# Side-chain edits in a minibinder against an Acidithiobacillus ferredoxin

The target was the 4Fe-4S ferredoxin, iron-sulfur binding, from Acidithiobacillus.

Target sequence: MGANDDMDPLLKPQTPMHEQERTPEFTEATAPKGLQHNHRVKAGVWGRLTVLEGALRYCLEDGSGRHWVLRADDSVWIPPDVPHRVEFMGPTRFYLSFWH

Starting binder sequence: GIKELKSILERIVEAIEKGEFTLEKFDEFRKELHRLARKDPDLSEDVVRIIVASFLMASDEEDLKEVKELLEELIEAKDYKEIGELVRDFIQN

A model of the two together, with the target as the first chain:
Amino acid sequence: MGANDDMDPLLKPQTPMHEQERTPEFTEATAPKGLQHNHRVKAGVWGRLTVLEGALRYCLEDGSGRHWVLRADDSVWIPPDVPHRVEFMGPTRFYLSFWH
Amino acid sequence: GIKELKSILERIVEAIEKGEFTLEKFDEFRKELHRLARKDPDLSEDVVRIIVASFLMASDEEDLKEVKELLEELIEAKDYKEIGELVRDFIQN
């Protein structure tokens, strides 16, 4: 179940989506550096971050202060073109997928 | 082989430079890259996935320029080992 599925309809897709791409698995040591700062997914594309092991905090950088803690088997939708970042809470294994 | 990869990357760079790099065109290139990785045992699927994801996370023109510059380095790489190193360095720096 996605961490933000039931909170705000703008934070999840409102139409059927199909997974088009996924990254390799990352750890806190191998993750893209941009993911830990002010990061965005391309307009027209939804991201989805899935934690496989450990924990991380997914933070919106849109001025709202909203964040979610994700643990093993948790996922979160990343809306197109919405600034965000990730904070790792210890050793973490995760991947990103891209939907449209 | 590596020549086929470089040919695809050159076409991507050209599309970006001409302002013709749409999501539909990108999806065509994405499928070509994955097809190549499935038939070329020396081209890692992980490398292709990182290249593709780098574009999907490029949200503005400066990001796109950085990814284009990565592709230009890959086009000049000697072998798949160097390509893998360049891709890994890009996402971690």

All structures were modelled, and each edit's effect was inferred from the predicted interface rather than measured.

## Step 1: Arg30→Ser and Arg49→Trp

We began with the binder edits Arg30→Ser in helix 2 and Arg49→Trp in helix 3, which together were predicted to be strongly deleterious. Arg30 had hydrogen-bonded to the target's Gln20 and formed a salt bridge with its Glu21, while Arg49 had lain along target Arg22, Thr23 and Pro24. Serine lacks arginine's reach and tryptophan its flexibility, but the variant could not be placed reliably, so the cause stayed open. The starting design remained the current lead.

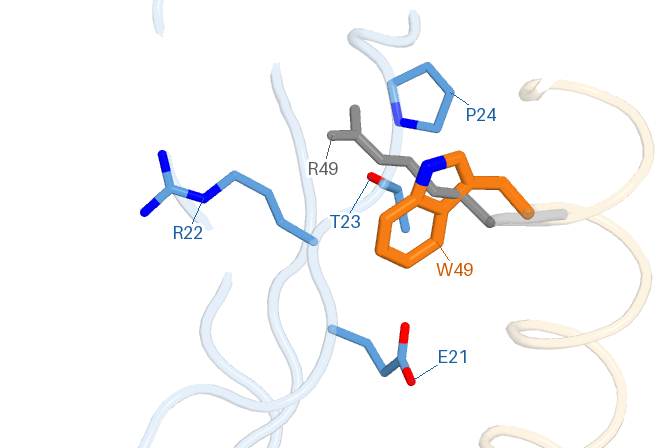
Binder Arg49→Trp, with the old side chain in gray, the new one in orange, and target Glu21, Arg22, Thr23 and Pro24 in blue. These views use one predicted model apiece and draw its polar contacts as dashes; only those that persist from model to model count as bonds in the text.

## Step 2: Ser59→Glu

With Ser59→Glu, in the loop after the binder's helix 3, predicted binding was reduced. You might have expected a salt bridge to the target's Arg40, but glutamate simply rested against it, as serine had. Meanwhile, binder Leu23 lost target Val45, and binder Arg30 lost part of its hold on Gln20 and Glu21. Those distant losses may explain the result, and the edit was dropped.

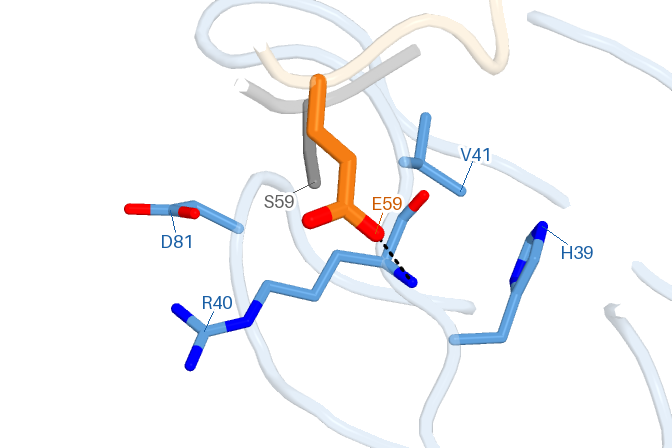
Binder Ser59→Glu beside target His39, Arg40, Val41 and Asp81.

## Step 3: Asp46→Tyr and Ile91→Phe

Asp46→Tyr in helix 3 and Ile91→Phe in helix 5 gave a much poorer predicted binder and were discarded. The contacts did not explain this. Like their predecessors, Tyr46 met target Pro24, and Phe91 met target Phe26 and Pro32 while keeping a backbone hydrogen bond to Lys33. Binder Arg49 lost target Thr23, but binder Ile50 and Met57 actually gained nonpolar neighbors.

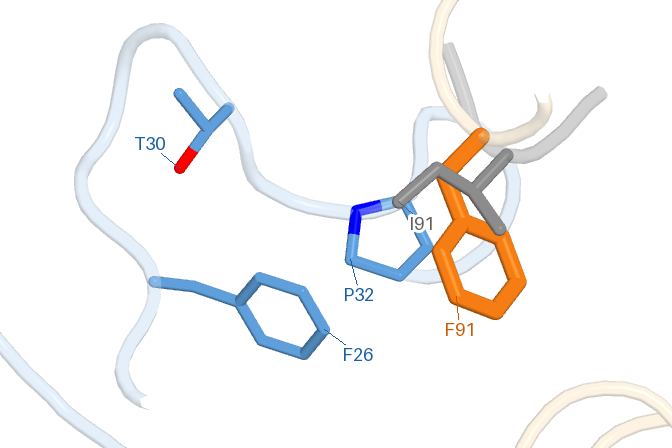
Binder Ile91→Phe with target Phe26, Thr30 and Pro32.

## Step 4: Leu56→Arg and Ile91→Ala

The variant carrying Leu56→Arg and Ile91→Ala was predicted to bind far worse than the current lead. Leu56, in helix 3, had nestled against target Glu21, Val45 and Phe98, and Ile91 against target Phe26 and Pro32. After the edits, no dependable binding arrangement emerged. Putting a charge into one largely nonpolar patch while trimming the side chain at another was a plausible cause, and neither edit was kept.

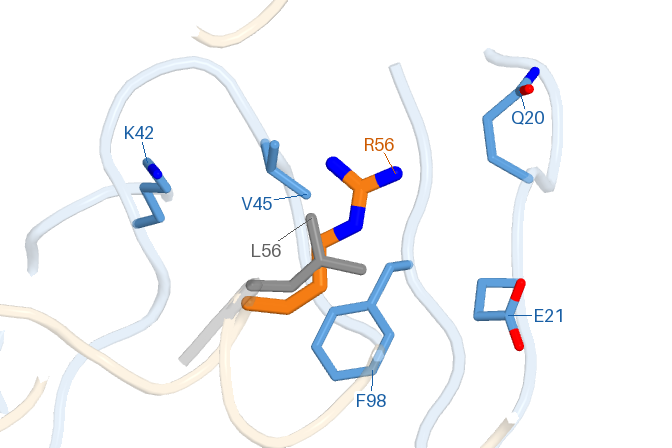
Binder Leu56→Arg among target Gln20, Glu21, Lys42, Val45 and Phe98.

## Step 5: Phe55→Tyr and Glu73→Lys

Phe55→Tyr in helix 3 and Glu73→Lys in helix 4 were together predicted to be beneficial. Phenylalanine had only grazed the target's Lys42, whereas tyrosine settled against it, perhaps because a hydroxyl-bearing ring better suits lysine's charged tip. Binder Leu23 also gained target Gly44, although Leu56 lost target Val45. Position 73 had no lasting contact with the target in either form, making tyrosine the likelier contributor, though it was not tested alone. Both edits entered the current lead.

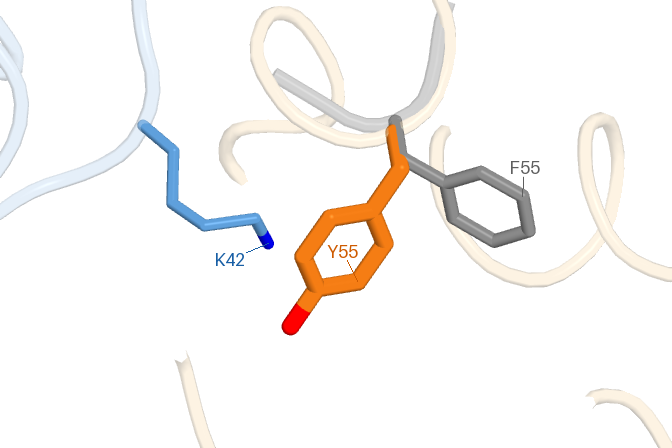
Binder Phe55→Tyr next to target Lys42.

## Step 6: Tyr55→Phe and Ile91→Ala

Combining the reversal Tyr55→Phe with Ile91→Ala reduced predicted binding. The ring at 55 again made only glancing contact with target Lys42. Alanine at 91 gave up both the contact with target Phe26 and the backbone hydrogen bond to Lys33, and binder Ala58 lost its bond to Lys42. Either edit could have been responsible, and the current lead stayed as it was.

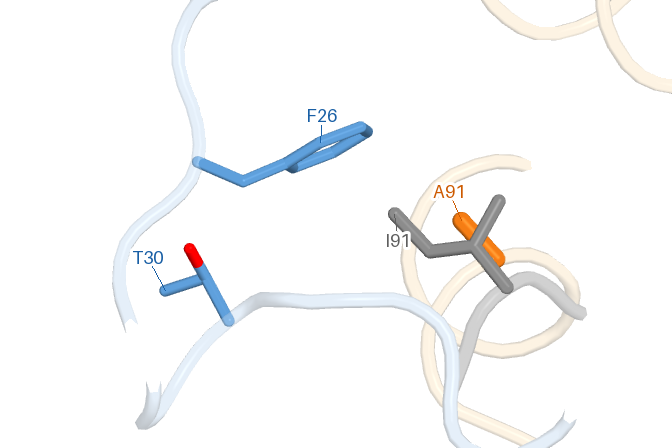
Binder Ile91→Ala near target Phe26 and Thr30.

## Step 7: Asp27→Glu

Asp27→Glu, in helix 2, was predicted to be about neutral. In the current lead, aspartate only brushed the target's Gln20, and glutamate, one carbon longer, reached it with a hydrogen bond. Why was there no gain? Possibly the bond only repaid the cost of displacing water and ordering a longer side chain. Aspartate was retained.

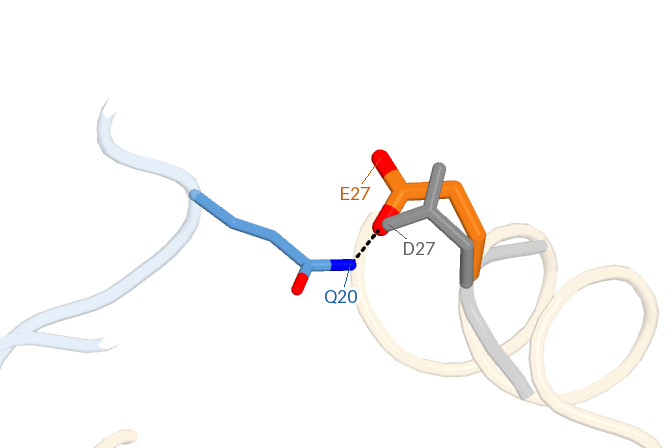
Binder Asp27→Glu beside target Gln20.

## Step 8: Tyr55→Arg and Ala58→Gly

Predicted binding was greatly reduced by Tyr55→Arg together with the loop edit Ala58→Gly. Arginine still lay against target Lys42, but now brought like charges close together. At 58, the backbone hydrogen bond to Lys42 gave way to one with the backbone of target Arg40, and binder Leu23 lost target Gly44. Repulsion and a looser loop could both have contributed, and the pair was set aside.

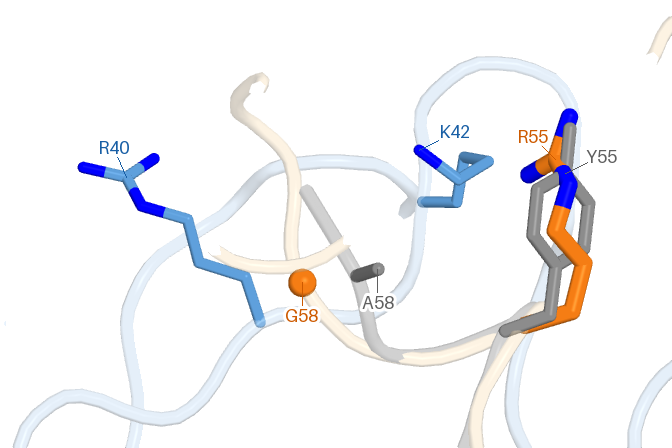
Binder Tyr55→Arg and Ala58→Gly with target Arg40 and Lys42.

## Step 9: Leu56→Tyr

Leu56→Tyr, on its own, made a better predicted binder. Tyrosine preserved leucine's contacts with target Glu21 and Phe98 and its backbone hydrogen bond to Lys42, and extended to Gln20 and Val45. A large ring with a polar tip seemed to suit this partly greasy, partly polar surface. Binder Arg49 also gained contact with Glu21, while Arg30 lost its salt bridge there, so that bridge was apparently dispensable. This variant became the current lead.

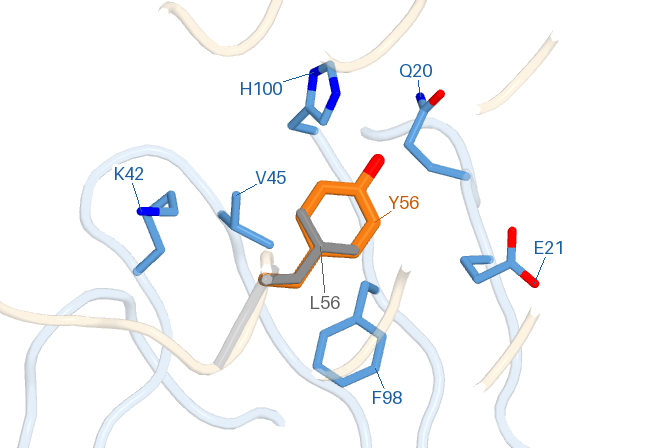
Binder Leu56→Tyr among target Gln20, Glu21, Lys42, Val45, Phe98 and His100.

## Step 10: Val52→Leu and Tyr55→His

Val52→Leu and Tyr55→His, both in helix 3, were predicted to be deleterious as a pair. Each position kept its target partner, Glu21 for 52 and Lys42 for 55. Around them, however, binder Arg49 lost Glu21, Tyr56 lost Gln20, and Leu23 exchanged Gly44 for Lys42. The new shapes may have unsettled their neighbors, and neither was carried forward.

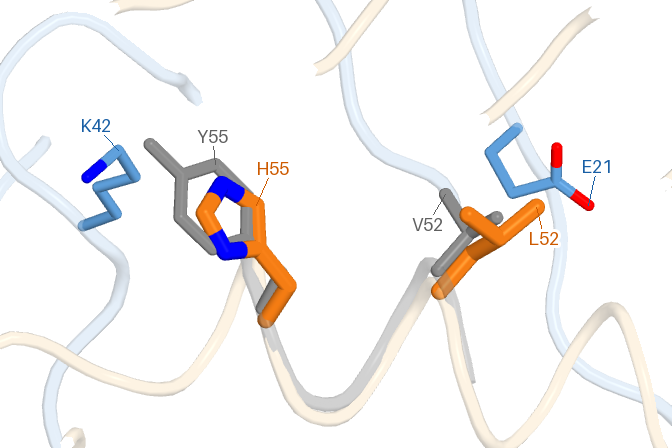
Binder Val52→Leu and Tyr55→His with target Glu21 and Lys42.

## Step 11: Asp46→Ile

With Asp46→Ile, the design was predicted to bind far worse. Aspartate had sat against target Pro24, but isoleucine found no consistent partner, and the binder shifted on the target. Its Arg49 came away from target Glu21, Arg22 and Thr23, and gains elsewhere, including Arg30's salt bridge, did not compensate. Recall that tyrosine at 46 had also been part of a much poorer predicted binder. The small acidic residue, which was kept, may have helped to position this stretch of helix 3.

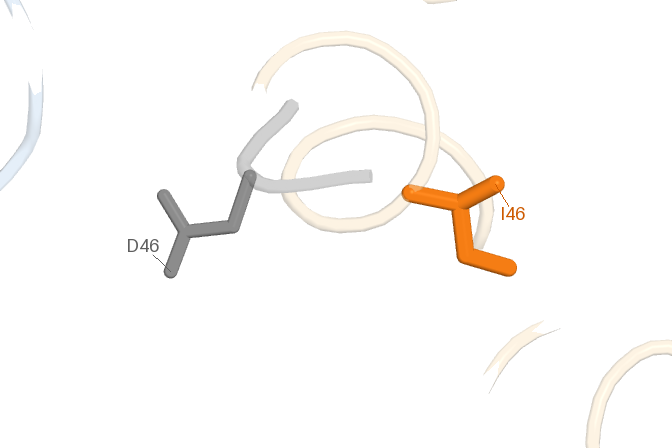
Binder Asp46→Ile, with the old binder laid onto the new pose and no target residue near enough to draw.

## Step 12: Arg30→Tyr and Tyr55→Phe

Arg30→Tyr with Tyr55→Phe produced a poorer predicted binder. Tyr30 still hydrogen-bonded to target Gln20, but lacked arginine's bond to that residue's backbone and its close fit alongside. Phe55 once more only skimmed target Lys42, and binder Arg49 lost target Arg22 and Thr23. Since both edited sites gave up contact, neither could be singled out, and the current lead stood.

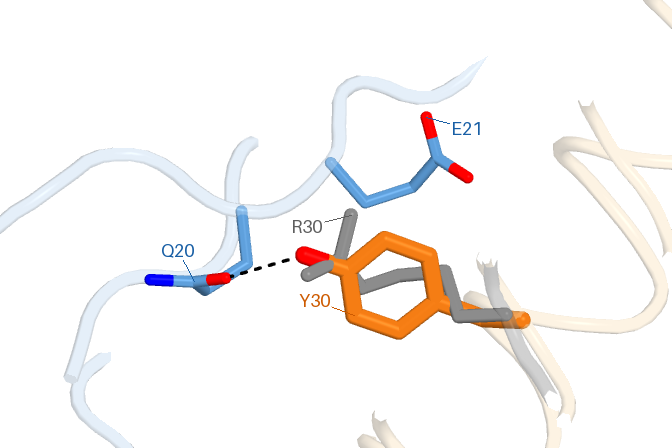
Binder Arg30→Tyr beside target Gln20 and Glu21.

## Step 13: Ala58→Gln

The loop edit Ala58→Gln was predicted to be deleterious. Alanine's backbone had hydrogen-bonded to target Lys42, whereas glutamine made only faint contact with Arg40 and Lys42. Binder Arg49 and Tyr56 also lost target Glu21 and Gln20, respectively. Notice that a side-chain edit removed a backbone bond, perhaps because the loop had to move to accommodate it. Alanine stayed.

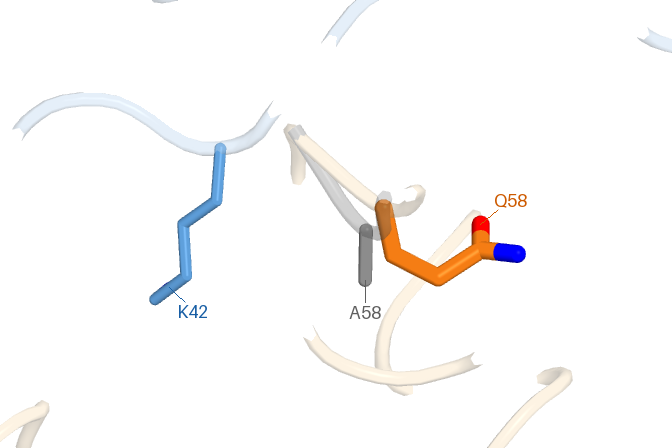
Binder Ala58→Gln next to target Lys42.

## Step 14: Gln92→Ala

Gln92→Ala, in helix 5, left predicted binding essentially unchanged. Glutamine had leaned on target Thr30 and hydrogen-bonded to its backbone, while alanine merely brushed Lys33. That bond, so close to the binder's C terminus, apparently contributed little. The current lead kept its glutamine.

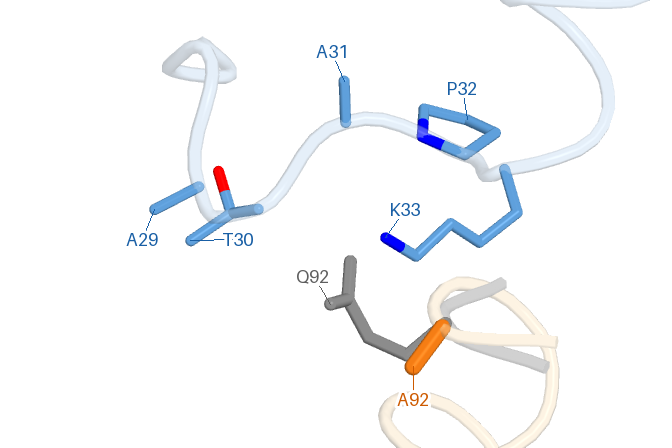
Binder Gln92→Ala along the target stretch from Ala29 to Lys33.

## Step 15: Phe21→Leu and Ile50→Leu

With Phe21→Leu in a binder loop and Ile50→Leu in helix 3, predicted binding was improved. Isoleucine at 50 had touched target Pro24, and leucine, the same size but branched farther from the backbone, reached Phe26 as well. Binder Met57 gained target Pro32, and Ile91 regained target Phe26. Position 21 had no persistent target contact before or after, so a closer nonpolar fit around 50 was the likelier explanation, although the edits were not separated. Both joined the current lead.

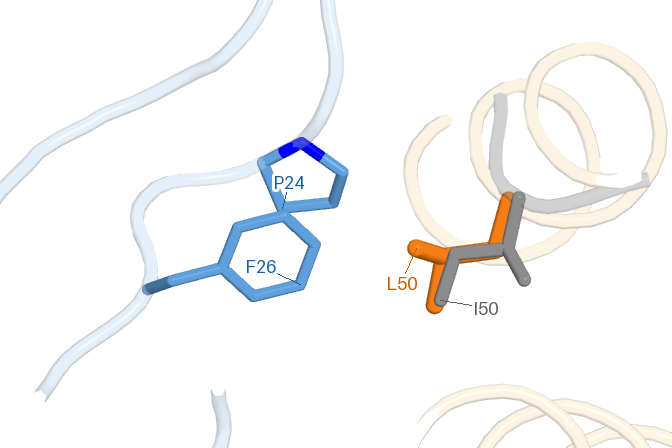
Binder Ile50→Leu with target Pro24 and Phe26.

## Step 16: Tyr56→Ser and Ile91→Met

The design with Tyr56→Ser and Ile91→Met was predicted to bind worse and was not kept. Serine still touched target Phe98 but no longer reached Gln20, Glu21 or Val45, and methionine lost isoleucine's fit against target Phe26 and Pro32. Both positions retained their backbone hydrogen bonds, which suggested that those bonds could not stand in for side-chain packing.

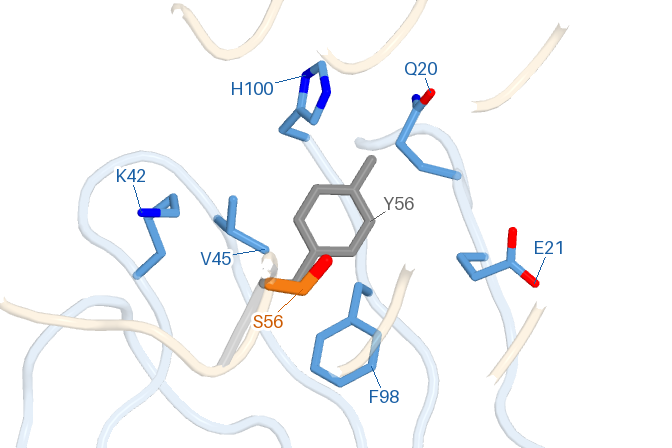
Binder Tyr56→Ser among target Gln20, Glu21, Lys42, Val45, Phe98 and His100.

## Step 17: Arg49→Ile

Arg49→Ile reduced predicted binding. Arginine had stretched along the target from Glu21 to Pro24, whereas isoleucine reached only Glu21, and the binder's neighboring Leu50 lost Pro24. Arg30's salt bridge to Glu21 returned without making up the difference. This extended surface seemed to need a long, flexible side chain, and arginine was retained.

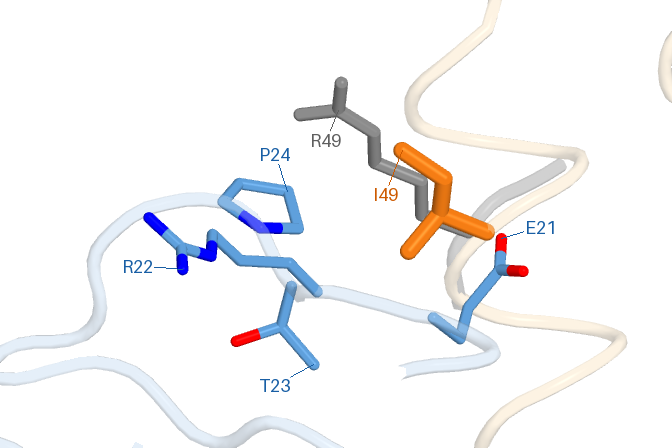
Binder Arg49→Ile beside target Glu21, Arg22, Thr23 and Pro24.

## What the predictions favored

The best design overall came from step 15 and was predicted to bind far better than the start. It carried Phe21→Leu, Ile50→Leu, Phe55→Tyr, Leu56→Tyr and Glu73→Lys.

Final binder sequence: GIKELKSILERIVEAIEKGELTLEKFDEFRKELHRLARKDPDLSEDVVRLIVASYYMASDEEDLKEVKELLEKLIEAKDYKEIGELVRDFIQN

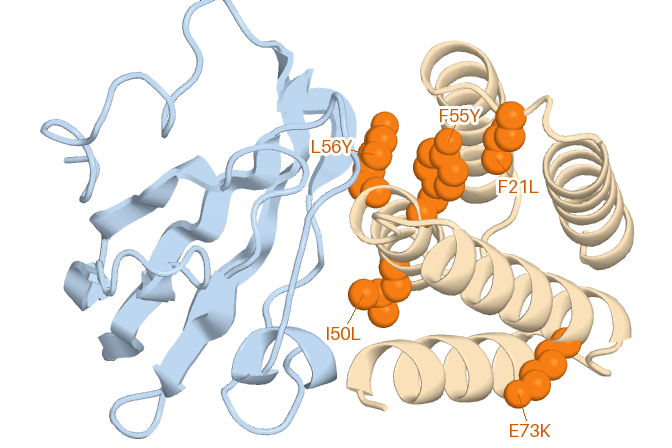
The whole final complex, with the target in pale blue, the binder in pale orange, and side chains that differ from the start as orange spheres.

So what did this target want? The predictions placed much of the interface on the binder's helix 3. They favored tyrosine at 56, spanning the target's polar Gln20 and Glu21 and nonpolar Val45 and Phe98, and this was the only gain traced to a single edit. Paired edits pointed to tyrosine at 55 against target Lys42, and leucine at 50 against target Pro24 and Phe26.

Around these, the predictions favored keeping a small, acidic aspartate at 46, a long arginine at 49, and compact alanine and serine at loop positions 58 and 59. On the weaker evidence of paired edits, they also favored arginine at 30 for hydrogen bonding to target Gln20, and isoleucine at 91 for the target's Phe26 and Pro32 patch. Binder positions 27 and 92 tolerated gaining or losing a hydrogen bond.

The predictions argued against isoleucine at 46 or 49 and longer polar side chains at 58 or 59. Less directly, they also argued against a positive charge beside target Lys42, and against a charged or very small residue at binder position 56.